# Successive mutations in a minibinder against a DUF4065 domain-containing protein

The target was a DUF4065 domain-containing protein from a Chloroflexota bacterium.

Target sequence: MLDHASNAEAPVANPAAFNRRKFRELLIHVAAESEDDIRFGVTKLNTILYCSDLKAFAILGCAITGATYRKRDRGPVPEELPAVLREMEAEGEIERVEQRDLNLLLKRVVPLRAPDLSVFSARELEIVDRVILEMSTLDAAQSRLLSHLIVSWRIAGYDEVIPYHSAYISDRRPTHRELVERGLAPAPW

Starting binder sequence: MFDPELFKAIFEKLKKRLGEELKNGDDGESKSSIRQYLESIKQDYKEKTGLSTDFLDALIDELFR

Backbone model:
């Protein structure tokens, strides 16, 4: 009875339309800006895309690419990524390589052309480039980025769509000073 | 575009997950710390939307009754 009617919470619809052209150009941009990062692989690519889209949704009111992100073992994964990578590889725009030189198996996307940045607004690029910079300081920055959006991650079950609207809820706990200023804790003085 | 119904659904999921963590005691969270966090989120909602927080108040009270 796999099709039994479920009272499970309805999936949160992705409110943004997927923009394939922006997704392809953003993928090239992120890969190009990360060429010198020896730990850059598909997992980090996915995290940068995820954080960029959710931050844009929270700050600008709309996602950059509108990709649909699902919770997987190694982090958030855009549903559109496998098909887009196959298309871009077939068109000679990227190359996919494996690196084992660092006693790690990394699947890297190597860009074979420059991105067309004219498809992005200045505000979109500011968000993306900040996320890339934060990720450039490896374990600490990666932990901080994931922690910043942890509400999005925590509320999604395995293989569920991570809802864009969860980007409005910060998982940063308020400081005592902030609580006092808001009348949610007594002043220590 | 901010959607209050989606926010309510997400807030309810968060409340449920935090309630499970509190009941299990594994994360070291206190009831007052979780309440302060949820109240802070409620205040952010009020400031962003200007809408009534009655449903958020009810959800928070339900957790700490």
């Amino acid at each position: 009875m796999l099709d039994h009617a479920s009272n499970a919470e309805a999936p949160v619809a992705n409110p943004a339309a997927f923009n394939r052209r922006k997704f392809r150009e953003l993928l090239i941009h992120v890969a190009a800006e990360s060429e010198d990062d020896i730990r850059f692989g598909v997992t980090k690519l996915n995290t940068i895309l995820y954080c960029s889209d959710l931050k844009a949704f929270a700050i600008l009111g709309c996602a950059i690419t509108g990709a649909t992100y699902r919770k997987r073992d190694r982090g958030p994964v855009p549903e559109e990524l496998p098909a887009v990578l196959r298309e871009m590889e077939a068109e000679g725009e990227i190359e996919r390589v494996e690196q084992r030189d660092l006693n790690l198996l990394l699947k890297r996307v190597v860009p074979l052309r420059a991105p067309d940045l004219s498809v992005f607004s200045a505000r979109e690029l500011e968000i993306v480039d900040r996320v890339i910079l934060e990720m450039s300081t490896l374990d600490a920055a990666q932990s901080r980025l994931l922690s910043h959006l942890i509400v999005s991650w925590r509320i999604a079950g395995y293989d569920e769509v991570i809802p864009y609207h969860s980007a409005y809820i910060s998982d940063r706990r308020p400081t005592h000073r902030e609580l006092v200023e808001r009348g949610l804790a007594p002043a220590p003085w | 575009m901010f959607d209050p119904e989606l926010f309510k659904a997400i807030f309810e999921k968060l409340k449920k997950r935090l309630g499970e963590e509190l009941k299990n005691g594994d994360d070291g969270e206190s009831k007052s710390s979780i309440r302060q966090y949820l109240e802070s989120i409620k205040q952010d909602y009020k400031e962003k939307t200007g809408l009534s927080t009655d449903f958020l108040d009810a959800l928070i009270d339900e957790l700490f009754r």

All structures and binding outcomes here were computed, not measured, with each outcome judged from a predicted interface.

1. The first variant combined p.Ile10Leu in helix 1 of the binder with p.Gln43Glu in helix 2. Predicted binding was essentially unchanged. One mutation rearranged the branching of a hydrophobic side chain, and the other replaced an amide with a negative charge. Neither the starting binder nor the variant could be placed reliably on the target, so there were no contacts to compare. The starting sequence remained the working design.

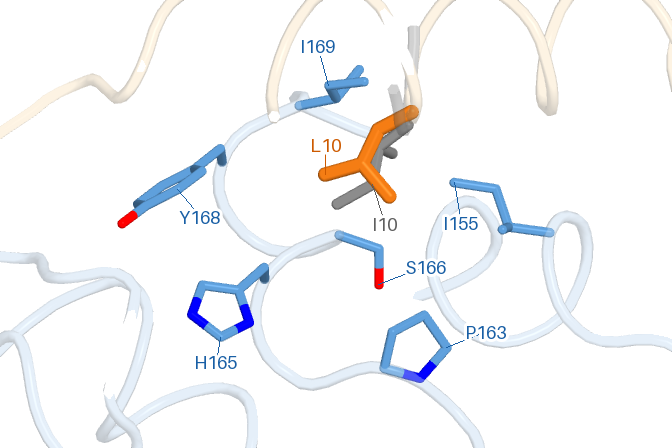
The p.Ile10Leu site, with the old side chain in gray, the new one in orange, and target residues including Ile155, Pro163 and His165 in blue. Here and below, any dashes link polar atoms that lie close in one sampled model; the discussion ignores those that don't recur across predictions.

2. The mutation p.Gln43Trp, made alone in helix 2, was predicted to be tolerated but brought no gain. Tryptophan offers a broad ring that can bury much more surface than glutamine, yet the binder still had no well-defined position on the target. The working design kept Gln43.

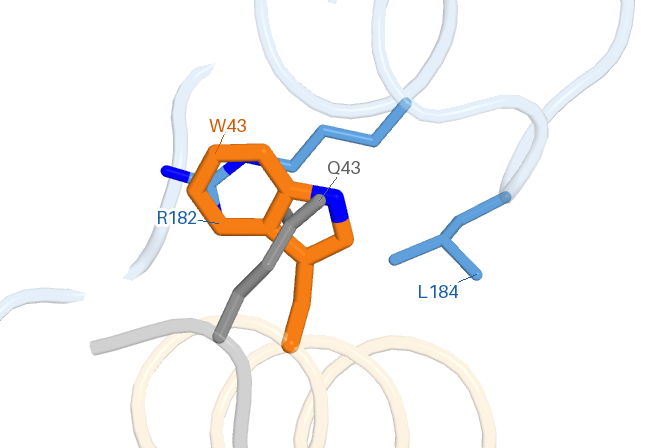
The p.Gln43Trp site with target residues Arg182 and Leu184.

3. Pairing p.Ile10Val in helix 1 with p.Gln36Asn in helix 2 greatly improved predicted binding. The binder now settled into a defined position, with Val10 against target Val12, Pro163, His165 and Ser166, and Asn36 against target Leu179. Each mutation shortened a side chain by a methylene group while preserving its chemical character, which may have let the helices fit more closely against the target. Neither was tested alone, so the gain belonged to the pair. This variant became the working design.

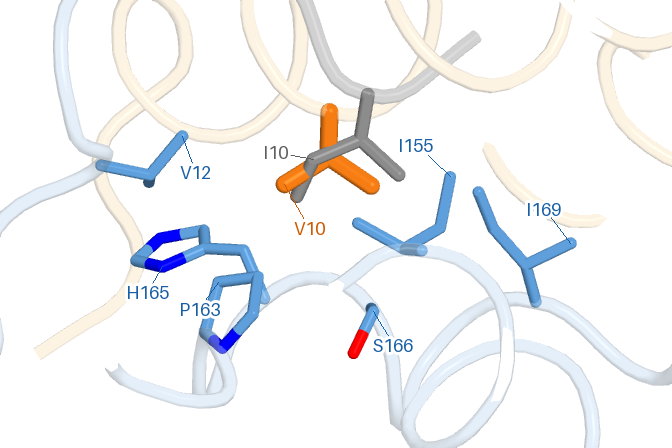
The p.Ile10Val site with target residues including Val12, Pro163, His165 and Ser166.

4. A variant carrying p.Asp3Ser in the binder's N-terminal loop and p.Leu6Glu in helix 1 came out behind in the prediction. Ser3 preserved the backbone hydrogen bond that Asp3 had made to target His165. Leu6 had rested against target Val12, Pro15 and His165, whereas Glu6 no longer reached Pro15. Farther along the helix, binder Arg17 lost its packing against target Ile155 and its hydrogen bond to that residue's backbone. These losses offered a plausible explanation, although the effects of the two mutations could not be separated. The variant was set aside.

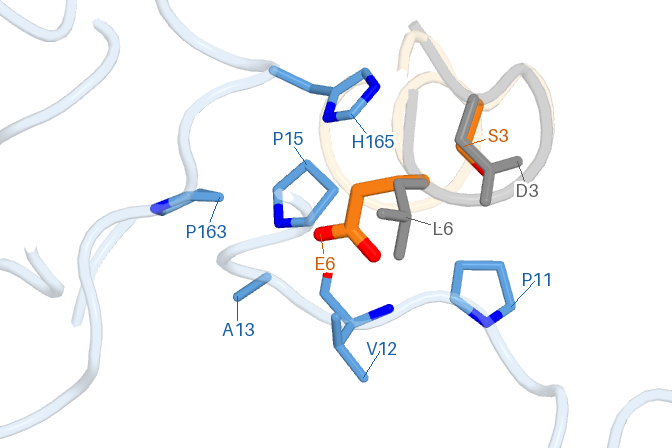
The p.Leu6Glu and p.Asp3Ser sites with target residues including Val12, Pro15 and His165.

5. On its own, p.Lys48Arg in helix 2 was predicted to weaken binding. Lys48 had lain against target Tyr168, but arginine only grazed it. Elsewhere, binder Leu14 gained contact with target Val151, while binder Leu6 lost contact with target Pro15. Because the positive charge was conserved, the result suggested that the larger, flatter end of arginine fitted less well in this version of the binder. The working design retained lysine.

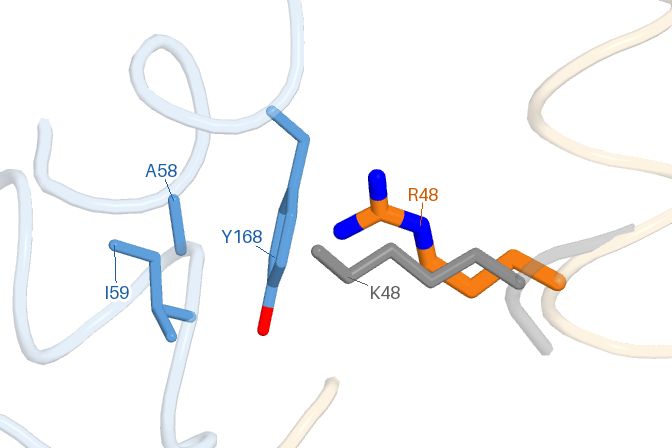
The p.Lys48Arg site with target residues Ala58, Ile59 and Tyr168.

6. With p.Phe2Pro in the N-terminal loop and p.Tyr37Gln in helix 2, predicted binding was sharply reduced. Phe2 had packed against target His165 and Tyr168. Tyr37 had lain against target Arg173 and Pro174 while hydrogen-bonding to the backbone of target Ser170. With both aromatic residues replaced, the binder could no longer be positioned with confidence. One or both probably served as an anchor, supplying a flat surface that neither proline nor glutamine could match. Both mutations were discarded.

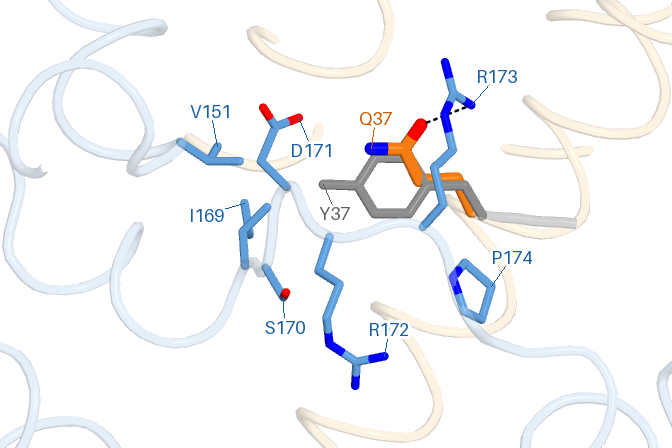
The p.Tyr37Gln site with target residues including Ser170, Arg173 and Pro174.

7. The combination of p.Met1Ile at the N terminus and p.Lys48Tyr in helix 2 was predicted to be severely damaging. Met1 had only brushed target Phe57, Gly61 and His165, whereas Ile1 formed a backbone-to-backbone hydrogen bond with Gly61. Tyr48, however, made little contact with target Tyr168, against which lysine had packed. A rigid ring may have been less able than a flexible chain to settle there, although the contacts did not fully explain so large a decline. The working design stayed as it was.

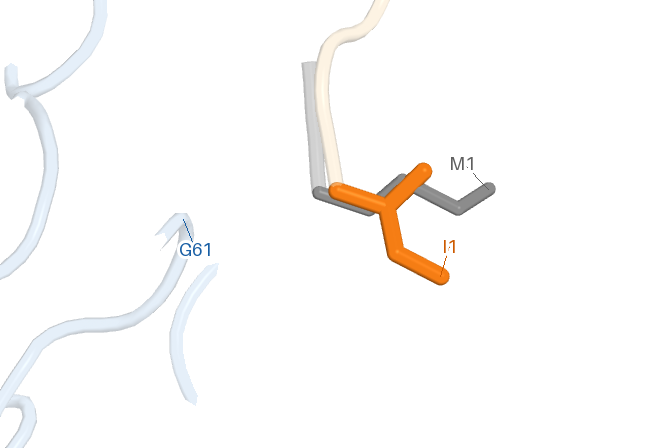
The p.Met1Ile site with target residue Gly61.

8. Introducing p.Ser30Thr, in the loop before helix 2, together with p.Lys48Arg reduced predicted binding. Neither serine nor threonine at position 30 had a lasting contact with the target, and Arg48 packed against target Tyr168 as lysine had. The contacts therefore gave no clear reason for the decline. The variant was not carried forward.

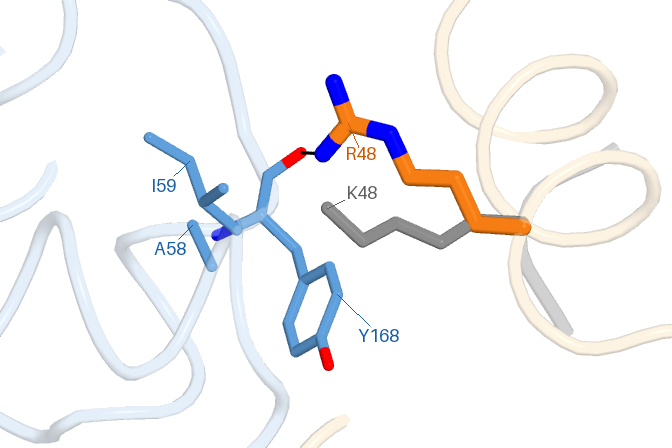
The p.Lys48Arg site in this variant, with target residues Ala58, Ile59 and Tyr168.

9. Two mutations in helix 1, p.Lys16Arg and p.Glu21Tyr, left the variant behind the working design in the prediction. Arg16 formed a salt bridge with target Glu9, which lysine had scarcely reached, and binder Ser33 gained a hydrogen bond to target Arg173. Against this, Tyr21 lacked the faint contact of Glu21 with Arg173, and binder Arg17 lost its hydrogen bond to the backbone of target Ile155. The new polar contacts apparently did not compensate, perhaps because such groups must give up interactions with water in order to pair. Neither mutation was kept.

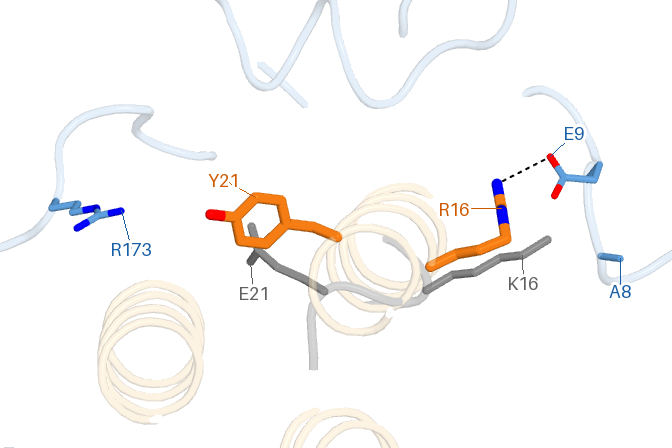
The p.Lys16Arg and p.Glu21Tyr sites with target residues Ala8, Glu9 and Arg173.

10. Together, p.Met1Gly at the N terminus and p.Leu6Glu in helix 1 were predicted to strengthen binding. Gly1 replaced the glancing contacts of methionine with a backbone-to-backbone hydrogen bond to target Gly61. Glu6 kept leucine's contact with target His165 but not those with Val12 and Pro15, and binder Phe2 ceased to pack against His165. A small, flexible terminus may have suited this target loop. However, the same hydrogen bond had appeared in variant 7, and Glu6 in variant 4, so neither feature guaranteed a gain. Both mutations entered the working design.

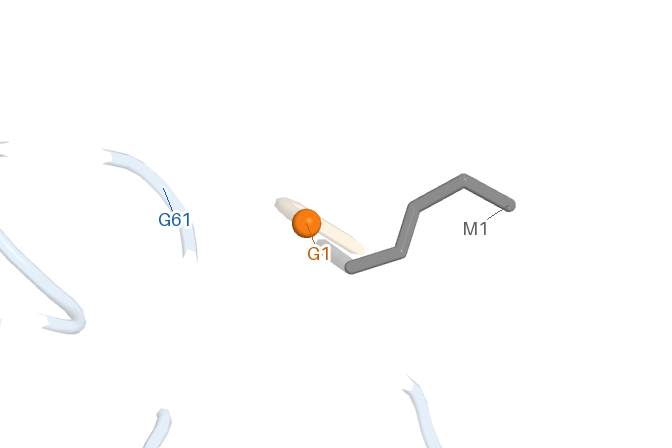
The p.Met1Gly site with target residue Gly61.

11. The variant with p.Phe7Gly and p.Arg17Gln, both in helix 1, came out far behind in the prediction. Phe7 had packed against target Tyr168 and Ile169, whereas glycine only skimmed target His165. Contacts at position 17 were light in this comparison, with target Arg154 before and with Arg154 and Ile155 afterward. Binder Phe2 took over from Asp3 in packing against His165, binder Phe11 met Ile169, and binder Glu21 formed a salt bridge with target Arg173. Losing the aromatic ring was a likely cost, as was glycine's tendency to destabilize helices, but a contribution from p.Arg17Gln could not be excluded. The pair was dropped.

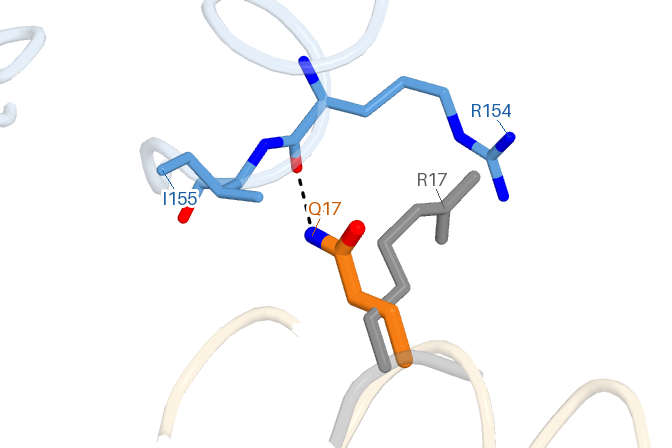
The p.Arg17Gln site with target residues Arg154 and Ile155.

12. The helix 2 mutation p.Lys48Arg, now made alone in a binder carrying Gly1 and Glu6, was predicted to be advantageous. Arginine maintained lysine's packing against target Tyr168. In addition, the backbone of binder Gly1 gained a hydrogen bond to target His165, and that of binder Phe2 to Tyr168. The contrast with variant 5 showed that the predicted effect depended on the rest of the sequence. The altered N-terminal region may have allowed both parts of the binder to fit around Tyr168. This variant became the working design.

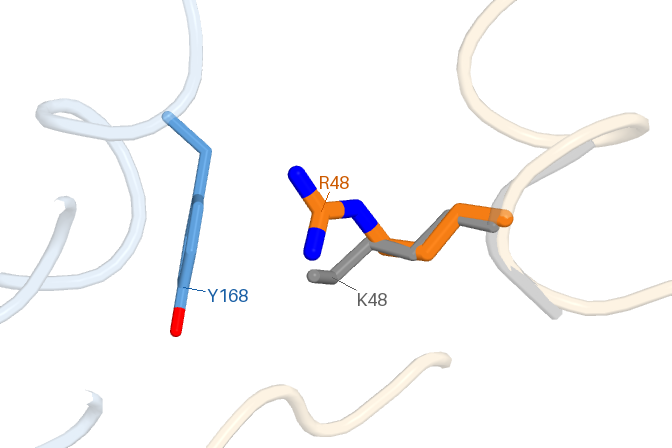
The p.Lys48Arg site with target residue Tyr168.

13. Predicted binding was reduced by p.Leu63Ala in helix 3. Neither residue had a persistent contact with the target, yet the backbone hydrogen bonds from binder Gly1 and Phe2 to target His165 and Tyr168 disappeared. The larger leucine may have supported the binder's own fold and so helped to position the interface indirectly. Leu63 was retained.

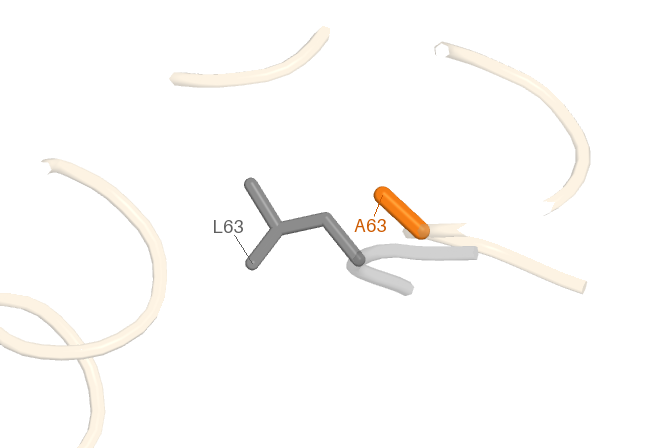
The p.Leu63Ala site, with no target residue near enough to be drawn.

14. The mutation p.Asn24Glu in helix 1 left predicted binding about the same. Neither side chain engaged the target consistently, which probably explained why the added charge mattered little. Binder Arg17 lost a hydrogen bond to the backbone of target Arg154 without evident cost. The working design kept Asn24.

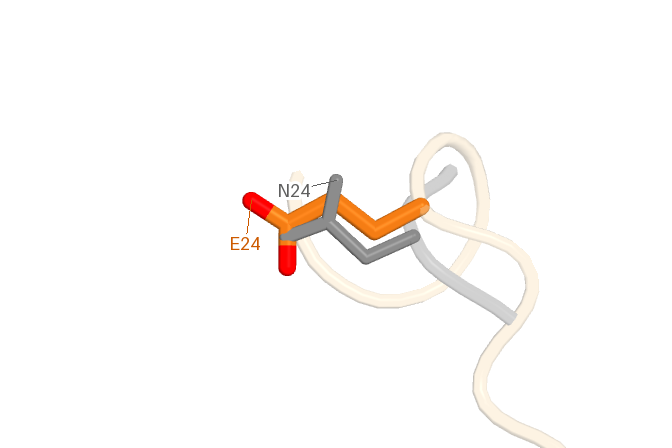
The p.Asn24Glu site, with no target residue within drawing range.

15. The helix 2 mutations p.Ser33Asp and p.Gln43Leu were predicted to be tolerated, with no net benefit. Position 33 had no stable target contact before or after. Leu43 kept glutamine's packing against target Arg182 and also reached target Leu184. Binder Glu39 gained contact with Leu184 too, and the backbone of binder Ser40 hydrogen-bonded to Arg182. However, the backbone bonds from binder Gly1 and Phe2 to target His165 and Tyr168 were lost, so gains in one region may have been offset in another. Neither mutation was adopted.

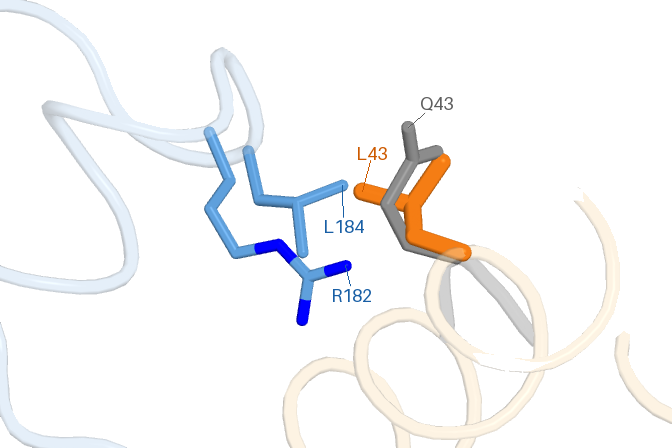
The p.Gln43Leu site with target residues Arg182 and Leu184.

The best design overall was variant 12, which carried p.Met1Gly, p.Leu6Glu, p.Ile10Val, p.Gln36Asn and p.Lys48Arg. Its interface was modelled with confidence, and its predicted binding was greatly improved over that of the starting binder.

Final binder sequence: GFDPEEFKAVFEKLKKRLGEELKNGDDGESKSSIRNYLESIKQDYKERTGLSTDFLDALIDELFR

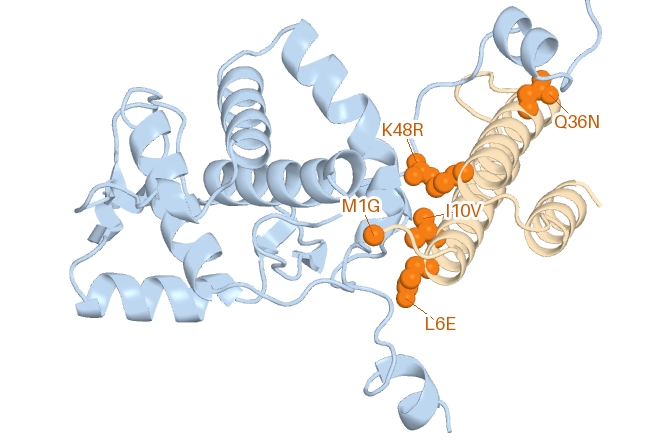
The whole final complex, with the target in pale blue, the binder in pale orange, and side chains that differ from the start as orange spheres.

The predictions favored a binder that covered target Ile155, Pro163, His165, Tyr168 and Ile169 with hydrophobic side chains: aromatic Phe2 and Phe7, compact Val10 and aliphatic Leu14. Beside these, a glycine terminus, introduced together with Glu6, began a stretch of backbone that hydrogen-bonded to target Gly61, His165 and Tyr168. Binder Arg48 was favored against Tyr168 only once Gly1 and Glu6 were present.

Along helix 2, the favored design placed a short amide, Asn36, against target Leu179 and a hydrogen-bonding aromatic, Tyr37, against the target loop from Ser170 to Pro174. Acidic binder residues met the target's arginines, with Glu21 at Arg154, Glu29 at Arg173, and Asp44 and Glu47 at Arg182, although none of these pairings was tested in isolation.

The predictions disfavored variants that removed aromatic rings at binder positions 2, 7 and 37 or put tyrosine at position 48, though each such mutation came paired with another. They also disfavored shortening binder Leu63 to alanine, away from the interface. Added contacts at binder positions 16 and 43 brought no predicted advantage in variants that lost hydrogen bonds elsewhere.